# A nanobody interface with the ascorbate-specific PTS system EIIA component

A methionine on one of the target's helices lay where all three binding loops (CDRs) of the starting nanobody met. The target was the ascorbate-specific PTS system EIIA component from Bifidobacteriaceae. All structures and outcomes described here were computed: they are plausible predictions, untested by experiment.

Target sequence: MSYFQPNGMLYVDQVSDWREAVDLVTRPLLDAGTIERGYVDAIKTSIASPGGTYIDLGGGVALAHARPESGVVSTSLSVLRVGKPFLLADDEAHPINTMFCLAAKDSNAHIDLMQSLALLLTDSGKLAALNASSNVDELAAALA

Starting nanobody: EVQLVESGGGLVQAGGSLRLSCVASGIDLEKTALAWYRQPPGNERDWVATIIAGFTWYADSVKGRFTVSRDNAKNTLYLQMNSLEPEDTATYYCWDFWDIIWGQGTLVTVSS

Backbone model:
């Protein structure tokens, strides 16, 4: 089951910082009405807080998520692929080239989405295709 | 009320083994994405391993030496650490992606 929203797969060559990456990846979900502004604010607060780089899942992939009460309207997903890696929380130890925004309404939806990410992160062929993608069509094909 | 409690840390000689436990309350571990992190003295917390459903993956520095597992009947997450090195000295924490909470940590000291 796909939770991607219209225009929910994005590619940019670079971002100015991690905050721009969060703004970009959350915009399609805001536009679709599946999250509220409070959810975006909660994600940024979490990343800026001590321990916030723990959303780095390895392989250049980060997970932008927060608790559903901060603003999840319905379960949804978006992804931003960035050509030039950016630093999560400005931390040199956390270069990121792909950010998923995961908005889960409840714990069952959360584990379903996390399991889909685990399949990607443990499949070397899919991860290589993701890391090689340089436009939205290639990104979509890598995640198919 | 959601809570994670790590235990099993201690002093061990290089080359030794240790098993850490993270006991959860208020959480169904079977339906939770979980991870182990560690914080070496004077440093930031570093990712060690993640377990999501039946999938596990590890940081390069521990791959082949550490194993994450869970016992759903005991609602407990485990970290089996083999071939320990002094660089593994750290406070080890478990992390719950859904509830966005940490345990209080358990200290592992590896002597040469």
């Amino acid at each position: 089951m796909s939770y991607f929203q219209p225009n929910g797969m994005l590619y940019v060559d670079q971002v100015s910082d991690w905050r721009e990456a969060v703004d970009l990846v959350t915009r399609p979900l805001l536009d679709a009405g599946t999250i509220e502004r409070g959810y975006v604010d909660a994600i940024k607060t979490s990343i800026a807080s001590p321990g916030g780089t723990y959303i780095d899942l390895g392989g250049g992939v980060a997970l932008a998520h927060a608790r559903p009460e901060s603003g999840v309207v319905s379960t949804s997903l978006s992804v931003l692929r960035v050509g030039k890696p950016f630093l999560l929380a400005d931390d040199e130890a956390h270069p990121i080239n792909t950010m998923f925004c995961l908005a889960a309404k409840d714990s069952n939806a959360h584990i379903d989405l996390m399991q889909s990410l685990a399949l990607l992160l443990t499949d070397s062929g899919k991860l290589a295709a993701l890391n090689a993608s340089s436009n939205v069509d290639e990104l979509a094909a890598a995640l198919a | 009320e959601v809570q994670l409690v790590e235990s099993g840390g201690g002093l061990v000689q290089a080359g030794g083994s240790l098993r850490l436990s993270c006991v959860a309350s208020g959480i169904d571990l079977e339906k939770t994405a979980l991870a182990w992190y560690r914080q070496p003295p004077g440093n930031e917390r570093d990712w060690v391993a993640t377990i999501i459903a039946g999938f596990t993956w590890y940081a390069d520095s521990v791959k082949g030496r550490f194993t994450v597992s869970r016992d759903n009947a005991k609602n407990t997450l485990y970290l089996q650490m083999n071939s320990l090195e002094p660089e593994d000295t750290a406070t080890y924490y478990c992390w719950d992606f859904w509830d966005i909470i940490w345990g209080q940590g358990t200290l592992v000291t590896v002597s040469s």

Numbering runs sequentially along each chain, without an antibody scheme. Each step altered the incumbent, the best design so far. Replaced residues are always the binder's, and the residues they touched are the target's.

## CDR2 and the Met114 helix

The first step put isoleucine in place of Leu29, which had no lasting contact, valine in place of Ile52, which lay against Met114 and Ala118, and glycine in place of Ala53, which touched Gln115. Predicted affinity increased, and all three were kept. Val52 added Gln115, which Gly53 only grazed, and binder Trp47 reached target Leu57 and Gly58. Smaller side chains may have let CDR2 settle closer.

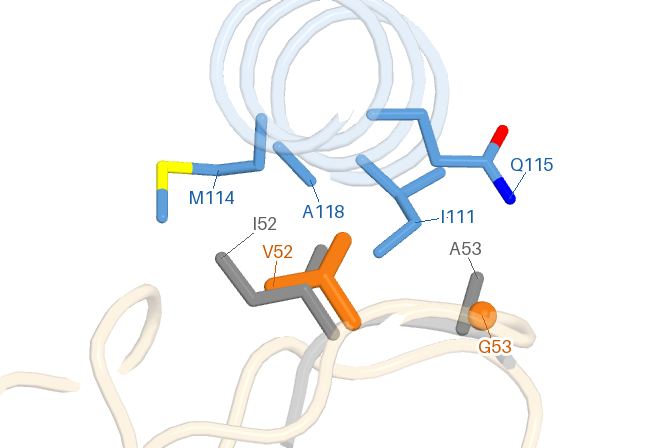
Valine in place of Ile52 and glycine in place of Ala53 near target Met114 and Gln115, with old side chains gray, new ones orange and target residues blue. The close-ups each come from a single predicted structure, whose polar contacts are dashed; only those that persist from model to model count as bonds in the text.

Next came asparagine in place of Gly53, leucine in place of Trp57 and tyrosine in place of Trp98. Trp57 had covered Ala118, Leu121 and Thr122 and hydrogen-bonded to the backbone of target Leu57; Trp98 had contacted Arg67, Pro68, Asp106, Ser107 and His110. The design ranked lower. Asn53 hydrogen-bonded to Gln115, but the leucine lacked the backbone bond and Tyr98 lost Arg67, losses that perhaps outweighed the gain.

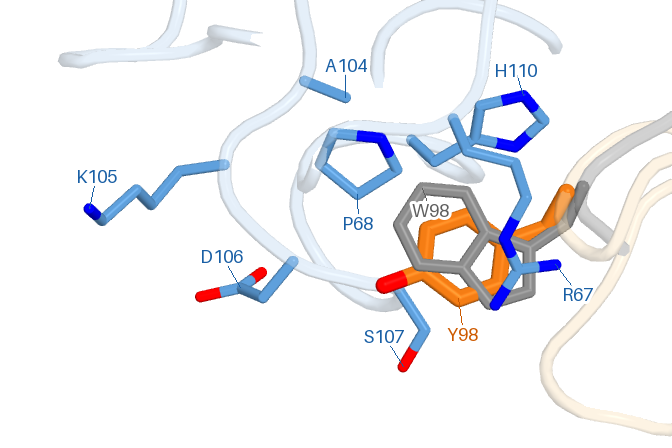
Tyrosine in place of Trp98, near target Arg67, Pro68 and His110.

The third step tried leucine in place of Val52, on Met114, Gln115 and Ala118, and phenylalanine in place of Trp57, farther along that helix. It underperformed severely in silico. Leu52 traded Ala118 for Ile111, Phe57 lost Leu121 and the hydrogen bond, and binder Ala33 and Trp47 lost their packing. The new shapes probably seated the nanobody less well.

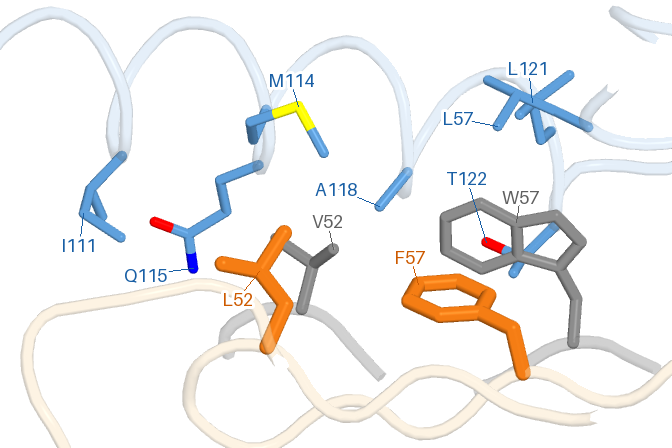
Leucine in place of Val52 and phenylalanine in place of Trp57, near target Met114 and Ala118.

Glutamine in place of Phe55, which had rested on Ala118, Leu119 and Thr122, came with histidine in place of Trp57 on the same helix and aspartate in place of Trp98 beside Pro68. The predicted effect was strongly negative. No reliable binding arrangement emerged, so new contacts could not be read. Exchanging three large aromatics for polar groups plausibly removed too much nonpolar surface.

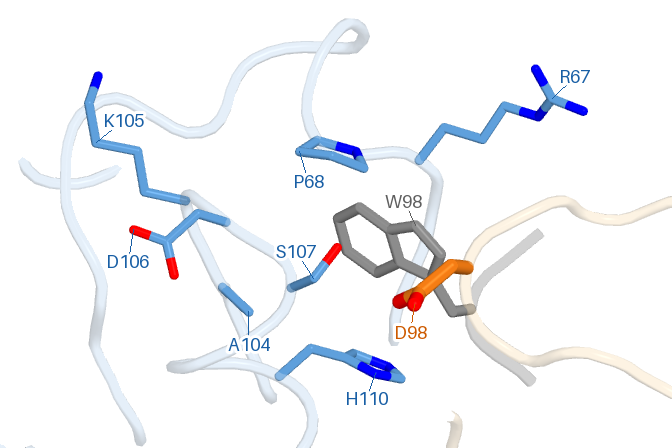
Aspartate in place of Trp98, with target Pro68, Asp106 and His110.

The fifth step put leucine in place of Trp57, on Ala118, Leu121 and Thr122, and histidine in place of Ile100, on Ala66 and Arg67. This design ranked higher and became the incumbent. The leucine kept that helix packing without the hydrogen bond, His100 added His65, and binder Phe97 reached target Leu63. Tryptophan's bond thus appeared dispensable, suggesting that the second step had suffered from its other replacements or from lacking His100.

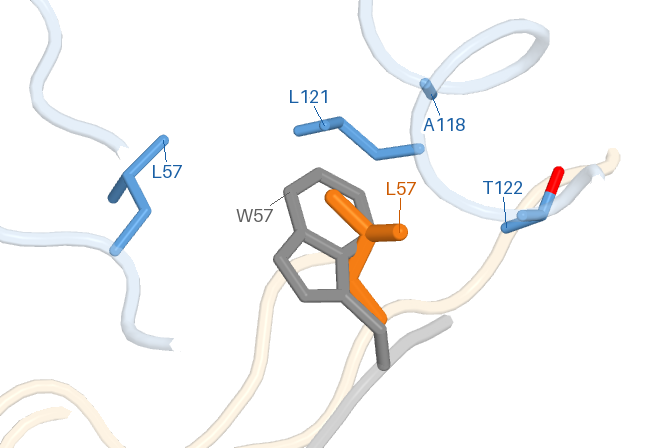
Leucine in place of Trp57, near target Ala118, Leu121 and Thr122.

Isoleucine in place of Val52, now on Ile111, Met114 and Gln115, accompanied phenylalanine in place of binder Leu57, beside Leu121, and threonine in place of Ile101, which had no stable contact. Predicted affinity decreased sharply. Ile52 exchanged Ile111 for Ala118, Phe57 kept leucine's partners and Thr101 brushed Arg67. Binder Phe97 left Leu63 and binder Trp102 left Tyr54, so extra bulk in CDR2 may have disturbed distant packing.

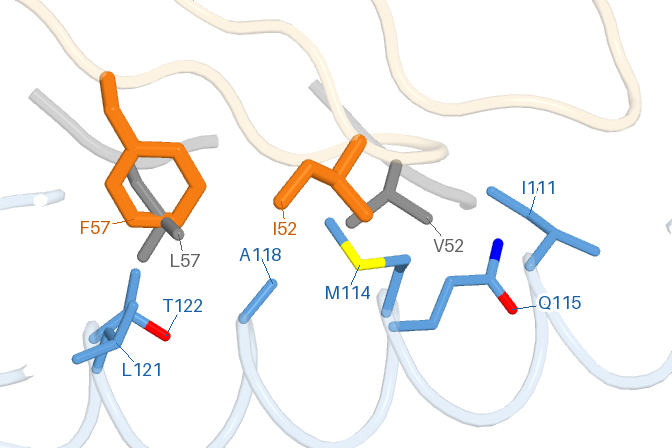
Isoleucine in place of Val52 and phenylalanine in place of binder Leu57, near target Met114 and Leu121.

The seventh step put alanine in place of binder Leu57, on Ala118, Leu121 and Thr122, and proline in place of Asp99, whose backbone hydrogen-bonded to Arg67. The result was expected to be a much weaker binder. Pro99 retained the bond, but the nanobody shifted: Ala57 met Gly58, and binder Ala33 and Val52 left Met114. Alanine was probably too short to brace against the helix, though proline could also have strained CDR3.

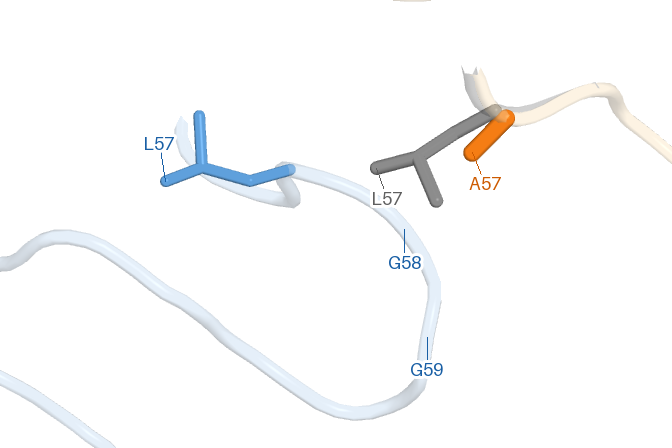
Alanine in place of binder Leu57 near target Leu57 and Gly58, with the old binder laid onto the new pose.

Histidine in place of Thr32, which skimmed Ile111, came with glutamate in place of Gly54, which had no regular partner, and valine in place of Phe55, then on Ala118 and Leu119. The design outperformed the incumbent in silico and succeeded it. Val55 added Gln115, while His32 and Glu54 made only glancing contact and binder Leu57 left Ala118. Compact valine may have suited the helix better, although its contribution was not isolated.

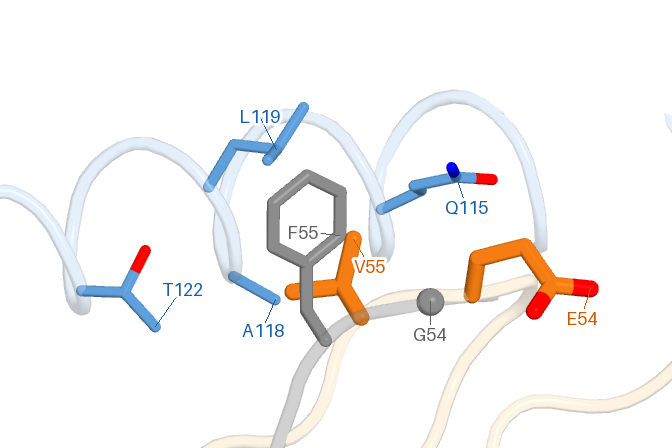
Valine in place of Phe55 and glutamate in place of Gly54, near target Gln115 and Leu119.

## The Arg67 loop, His110 and the adjoining helix face

The ninth step put phenylalanine in place of Trp95, on Tyr54, aspartate in place of Trp98, which spanned Pro68, Ala104, Asp106, Ser107 and His110, and glutamate in place of Asp99, at Arg67. It ranked far lower. Phe95 and Glu99 preserved their predecessors' contacts, but Asp98 held only His110, with a hydrogen bond. Lost packing, and perhaps a negative charge near target Asp106, offered the likeliest explanation.

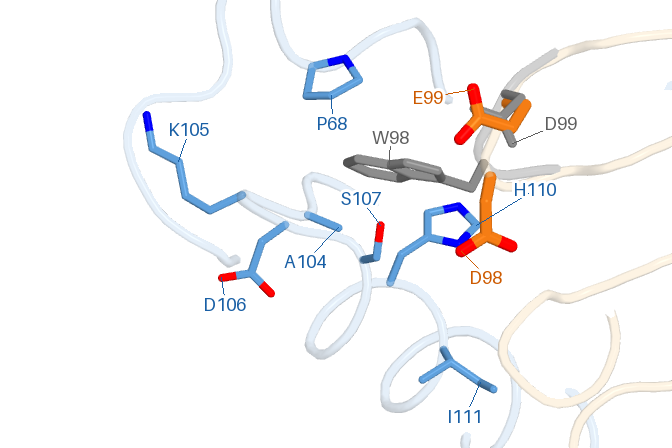
Aspartate in place of Trp98 and glutamate in place of Asp99, with target Pro68, Asp106 and His110.

Arginine in place of Lys31 and asparagine in place of Glu54, both at the fringe of the interface, joined tyrosine in place of Val52, on Ile111, Met114 and Gln115. The predicted effect was large and negative. Arg31 hydrogen-bonded to Asn108, Asn54 stayed marginal, and Tyr52 swapped Ile111 for Ala118. Its ring was probably too bulky for the space valine had filled.

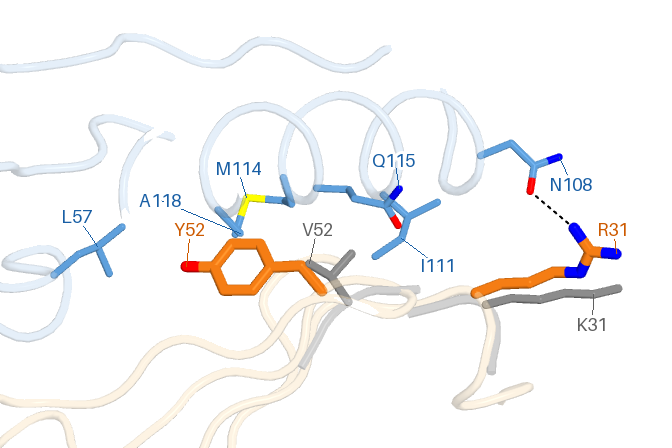
Tyrosine in place of Val52 and arginine in place of Lys31, near target Asn108 and Met114.

The eleventh step tried isoleucine in place of Val55, on Gln115, Ala118 and Leu119, arginine in place of Asp99, at Arg67, and serine in place of His100, along His65, Ala66 and Arg67. Predicted affinity decreased. Ile55 kept the same partners, Arg99 formed a salt bridge with Glu69 but sat near the like-charged Arg67, and Ser100 scarcely reached the loop. Repulsion and lost packing may both have counted.

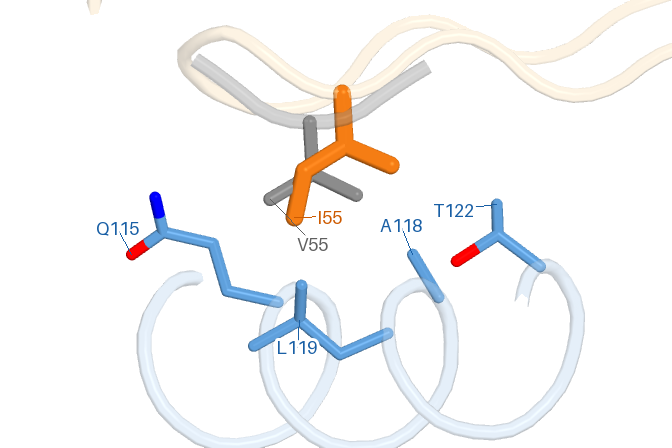
Isoleucine in place of Val55, near target Gln115, Ala118 and Leu119.

Isoleucine in place of Glu30, which grazed Ile111, was combined with leucine in place of both Phe97, on Leu63, His65 and Met114, and Trp98, between Pro68 and His110. The design underperformed by a wide margin in silico. Ile30 remained peripheral, Leu97 kept only Met114, and Leu98 lost Ala104 and Asp106. Hydrophobicity without the breadth of a ring seemed insufficient here.

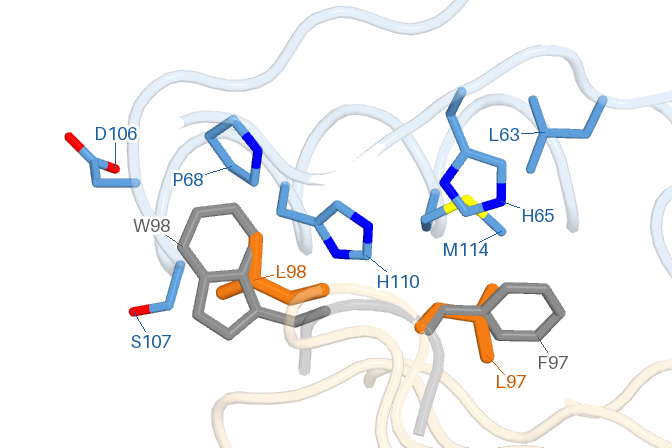
Leucine in place of both Trp98 and Phe97, with target Leu63, His65, Pro68 and His110.

The thirteenth step paired tyrosine in place of Trp98, whose reach extended to Ala104, with asparagine in place of Asp99, at Arg67. A weaker binder was predicted. Tyr98 hydrogen-bonded to the Ser107 backbone but lost Ala104, while Asn99 kept its backbone bond. Either the smaller ring or the loss of negative charge near target Arg67 could have been responsible.

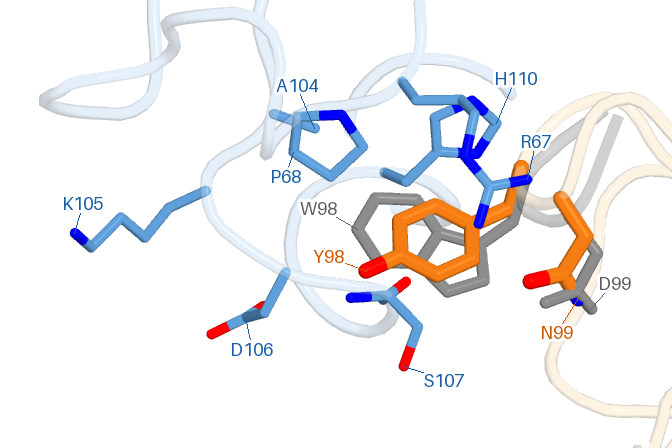
Tyrosine in place of Trp98 and asparagine in place of Asp99, near target Arg67, Ala104 and Ser107.

Leucine in place of Ala33, on Met114, came with asparagine in place of Trp98, between Pro68 and His110, and tryptophan in place of Asp99, at Arg67. Predicted affinity fell steeply. Leu33 and Trp99 retained those contacts, but binder Phe97 lost Met114. Asn98 hydrogen-bonded to Ser107 and His110 while packing against His110 alone, so polar bonds apparently compensated poorly for tryptophan's surface.

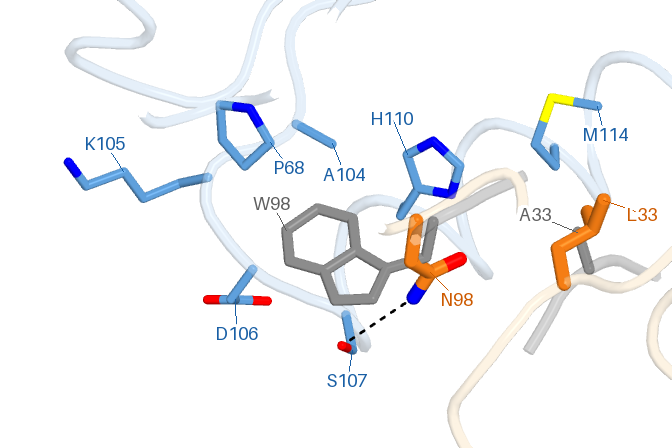
Asparagine in place of Trp98 and leucine in place of Ala33, near target Ser107, His110 and Met114.

## From Leu63 and His65 across to Gln115

The fifteenth step put asparagine in place of His32 and serine in place of Gly53, both lightly touching Ile111, and methionine in place of Phe97, on Leu63, His65 and Met114. It ranked lower. Asn32 stayed peripheral and Ser53 met Gln115, but Met97 retained only Met114, and binder His100 lost His65 and its bond to Arg67. A flexible chain probably supported this region less well than a ring.

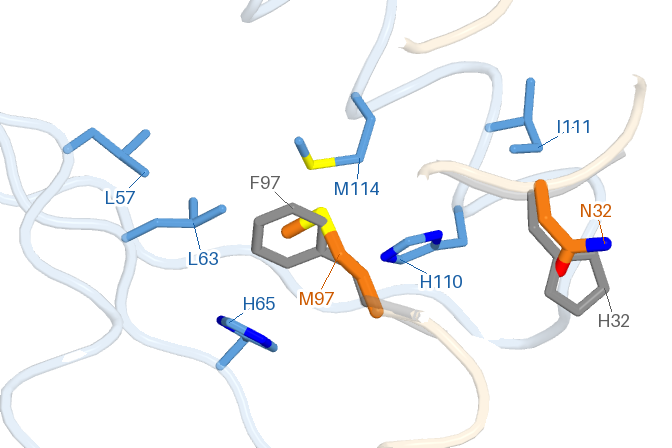
Methionine in place of Phe97 and asparagine in place of His32, with target Leu63, His65 and Ile111.

Tyrosine in place of Val55, on Gln115, Ala118 and Leu119, accompanied tryptophan in place of Phe97, beside His65, and tyrosine in place of Trp98, beside Pro68. The predicted effect was negative. Trp97 added target Tyr54 and Leu57, but Tyr55 lost Gln115, and Tyr98 lost Pro68 and Ala104 while bonding to the Ser107 backbone. The wider reach at position 97 seemingly failed to offset these losses.

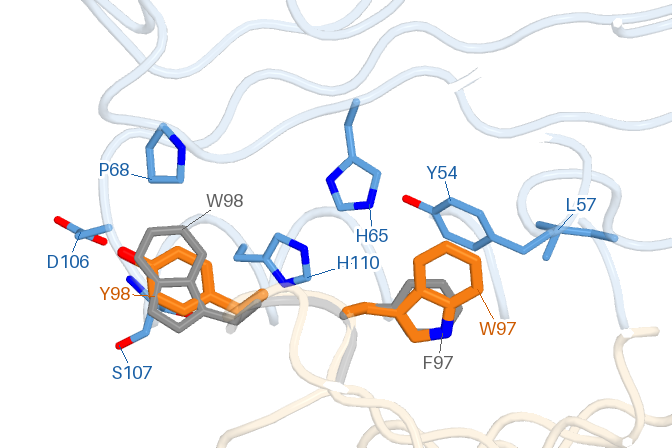
Tyrosine in place of Trp98 and tryptophan in place of Phe97, with target Tyr54, Pro68 and Ser107.

The seventeenth step again put tryptophan in place of Phe97, by His65, and tyrosine in place of Trp98, by Pro68, now with asparagine in place of Asp99, at Arg67. It underperformed in silico. Trp97 again reached target Tyr54 and Leu57, Tyr98 lost Ala104, and Asn99 held its bond. The outcome resembled the thirteenth step's, suggesting that the larger ring at 97 offered no rescue.

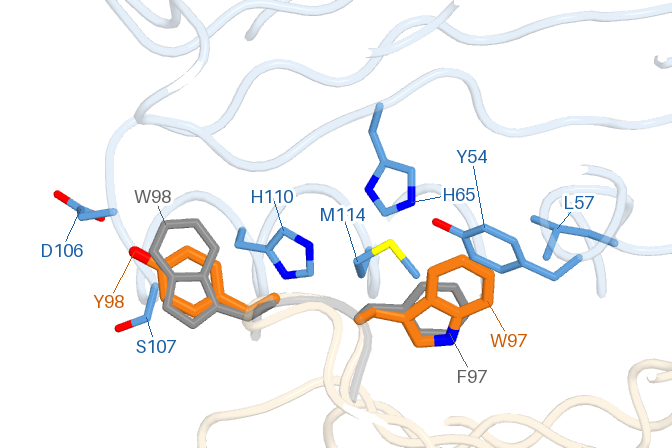
Tryptophan in place of Phe97 and tyrosine in place of Trp98, with target Leu57, His65 and His110.

Isoleucine in place of Val52, on Ile111, Met114 and Gln115, came with leucine in place of Val55, on Gln115, Ala118 and Leu119, and tyrosine in place of Thr56, which brushed Thr122. The design ranked far lower. Ile52 added Ala118, Leu55 lost Gln115 and Tyr56 remained marginal. Crowding was possible, but these modest contact changes did not explain so large a drop.

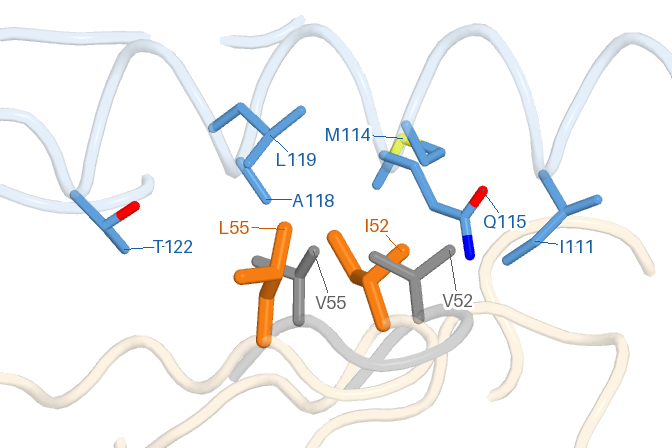
Isoleucine in place of Val52 and leucine in place of Val55, near target Met114, Gln115 and Ala118.

## The interface as a whole

The best design came from the eighth step and ranked far higher than the start, with a confidently predicted interface. It carried Ile29, Val52 and Gly53 from the first step, Leu57 and His100 from the fifth, and His32, Glu54 and Val55 from the eighth.

Final nanobody: EVQLVESGGGLVQAGGSLRLSCVASGIDIEKHALAWYRQPPGNERDWVATIVGEVTLYADSVKGRFTVSRDNAKNTLYLQMNSLEPEDTATYYCWDFWDHIWGQGTLVTVSS

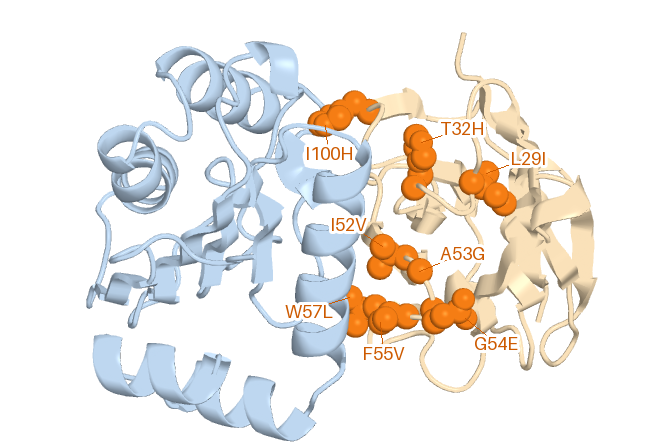
The final complex, with the target pale blue, the binder pale orange and side chains that differ from the start as orange spheres.

Because replacements came in groups, preferences at single positions remained inferences. Along the target helix from Ile111 to Thr122, the predictions favored compact, nonpolar binder residues: Ala33 and Val52 against Met114, Gly53 alongside, Val55 against Gln115, Ala118 and Leu119, and Leu57 against Leu121 and Thr122.

In CDR3 they favored rings: Phe97 bridging target Leu63, His65 and Met114, Trp98 spread between target Pro68 and His110, and His100 along target His65 to Arg67. Binder Asp99 and His100 bonded to Arg67 through their backbones. Binder Tyr37, Trp95 and Trp102 gathered around target Tyr54, and binder Trp47 met target Leu57, although of these four only Trp95 was varied.

The predictions disfavored designs with anything larger than valine at binder position 52, alanine or phenylalanine at 57, a nonaromatic residue at 97 or 98, or a positive charge beside target Arg67. They repeatedly favored keeping broad aromatic packing over trading it for new hydrogen bonds.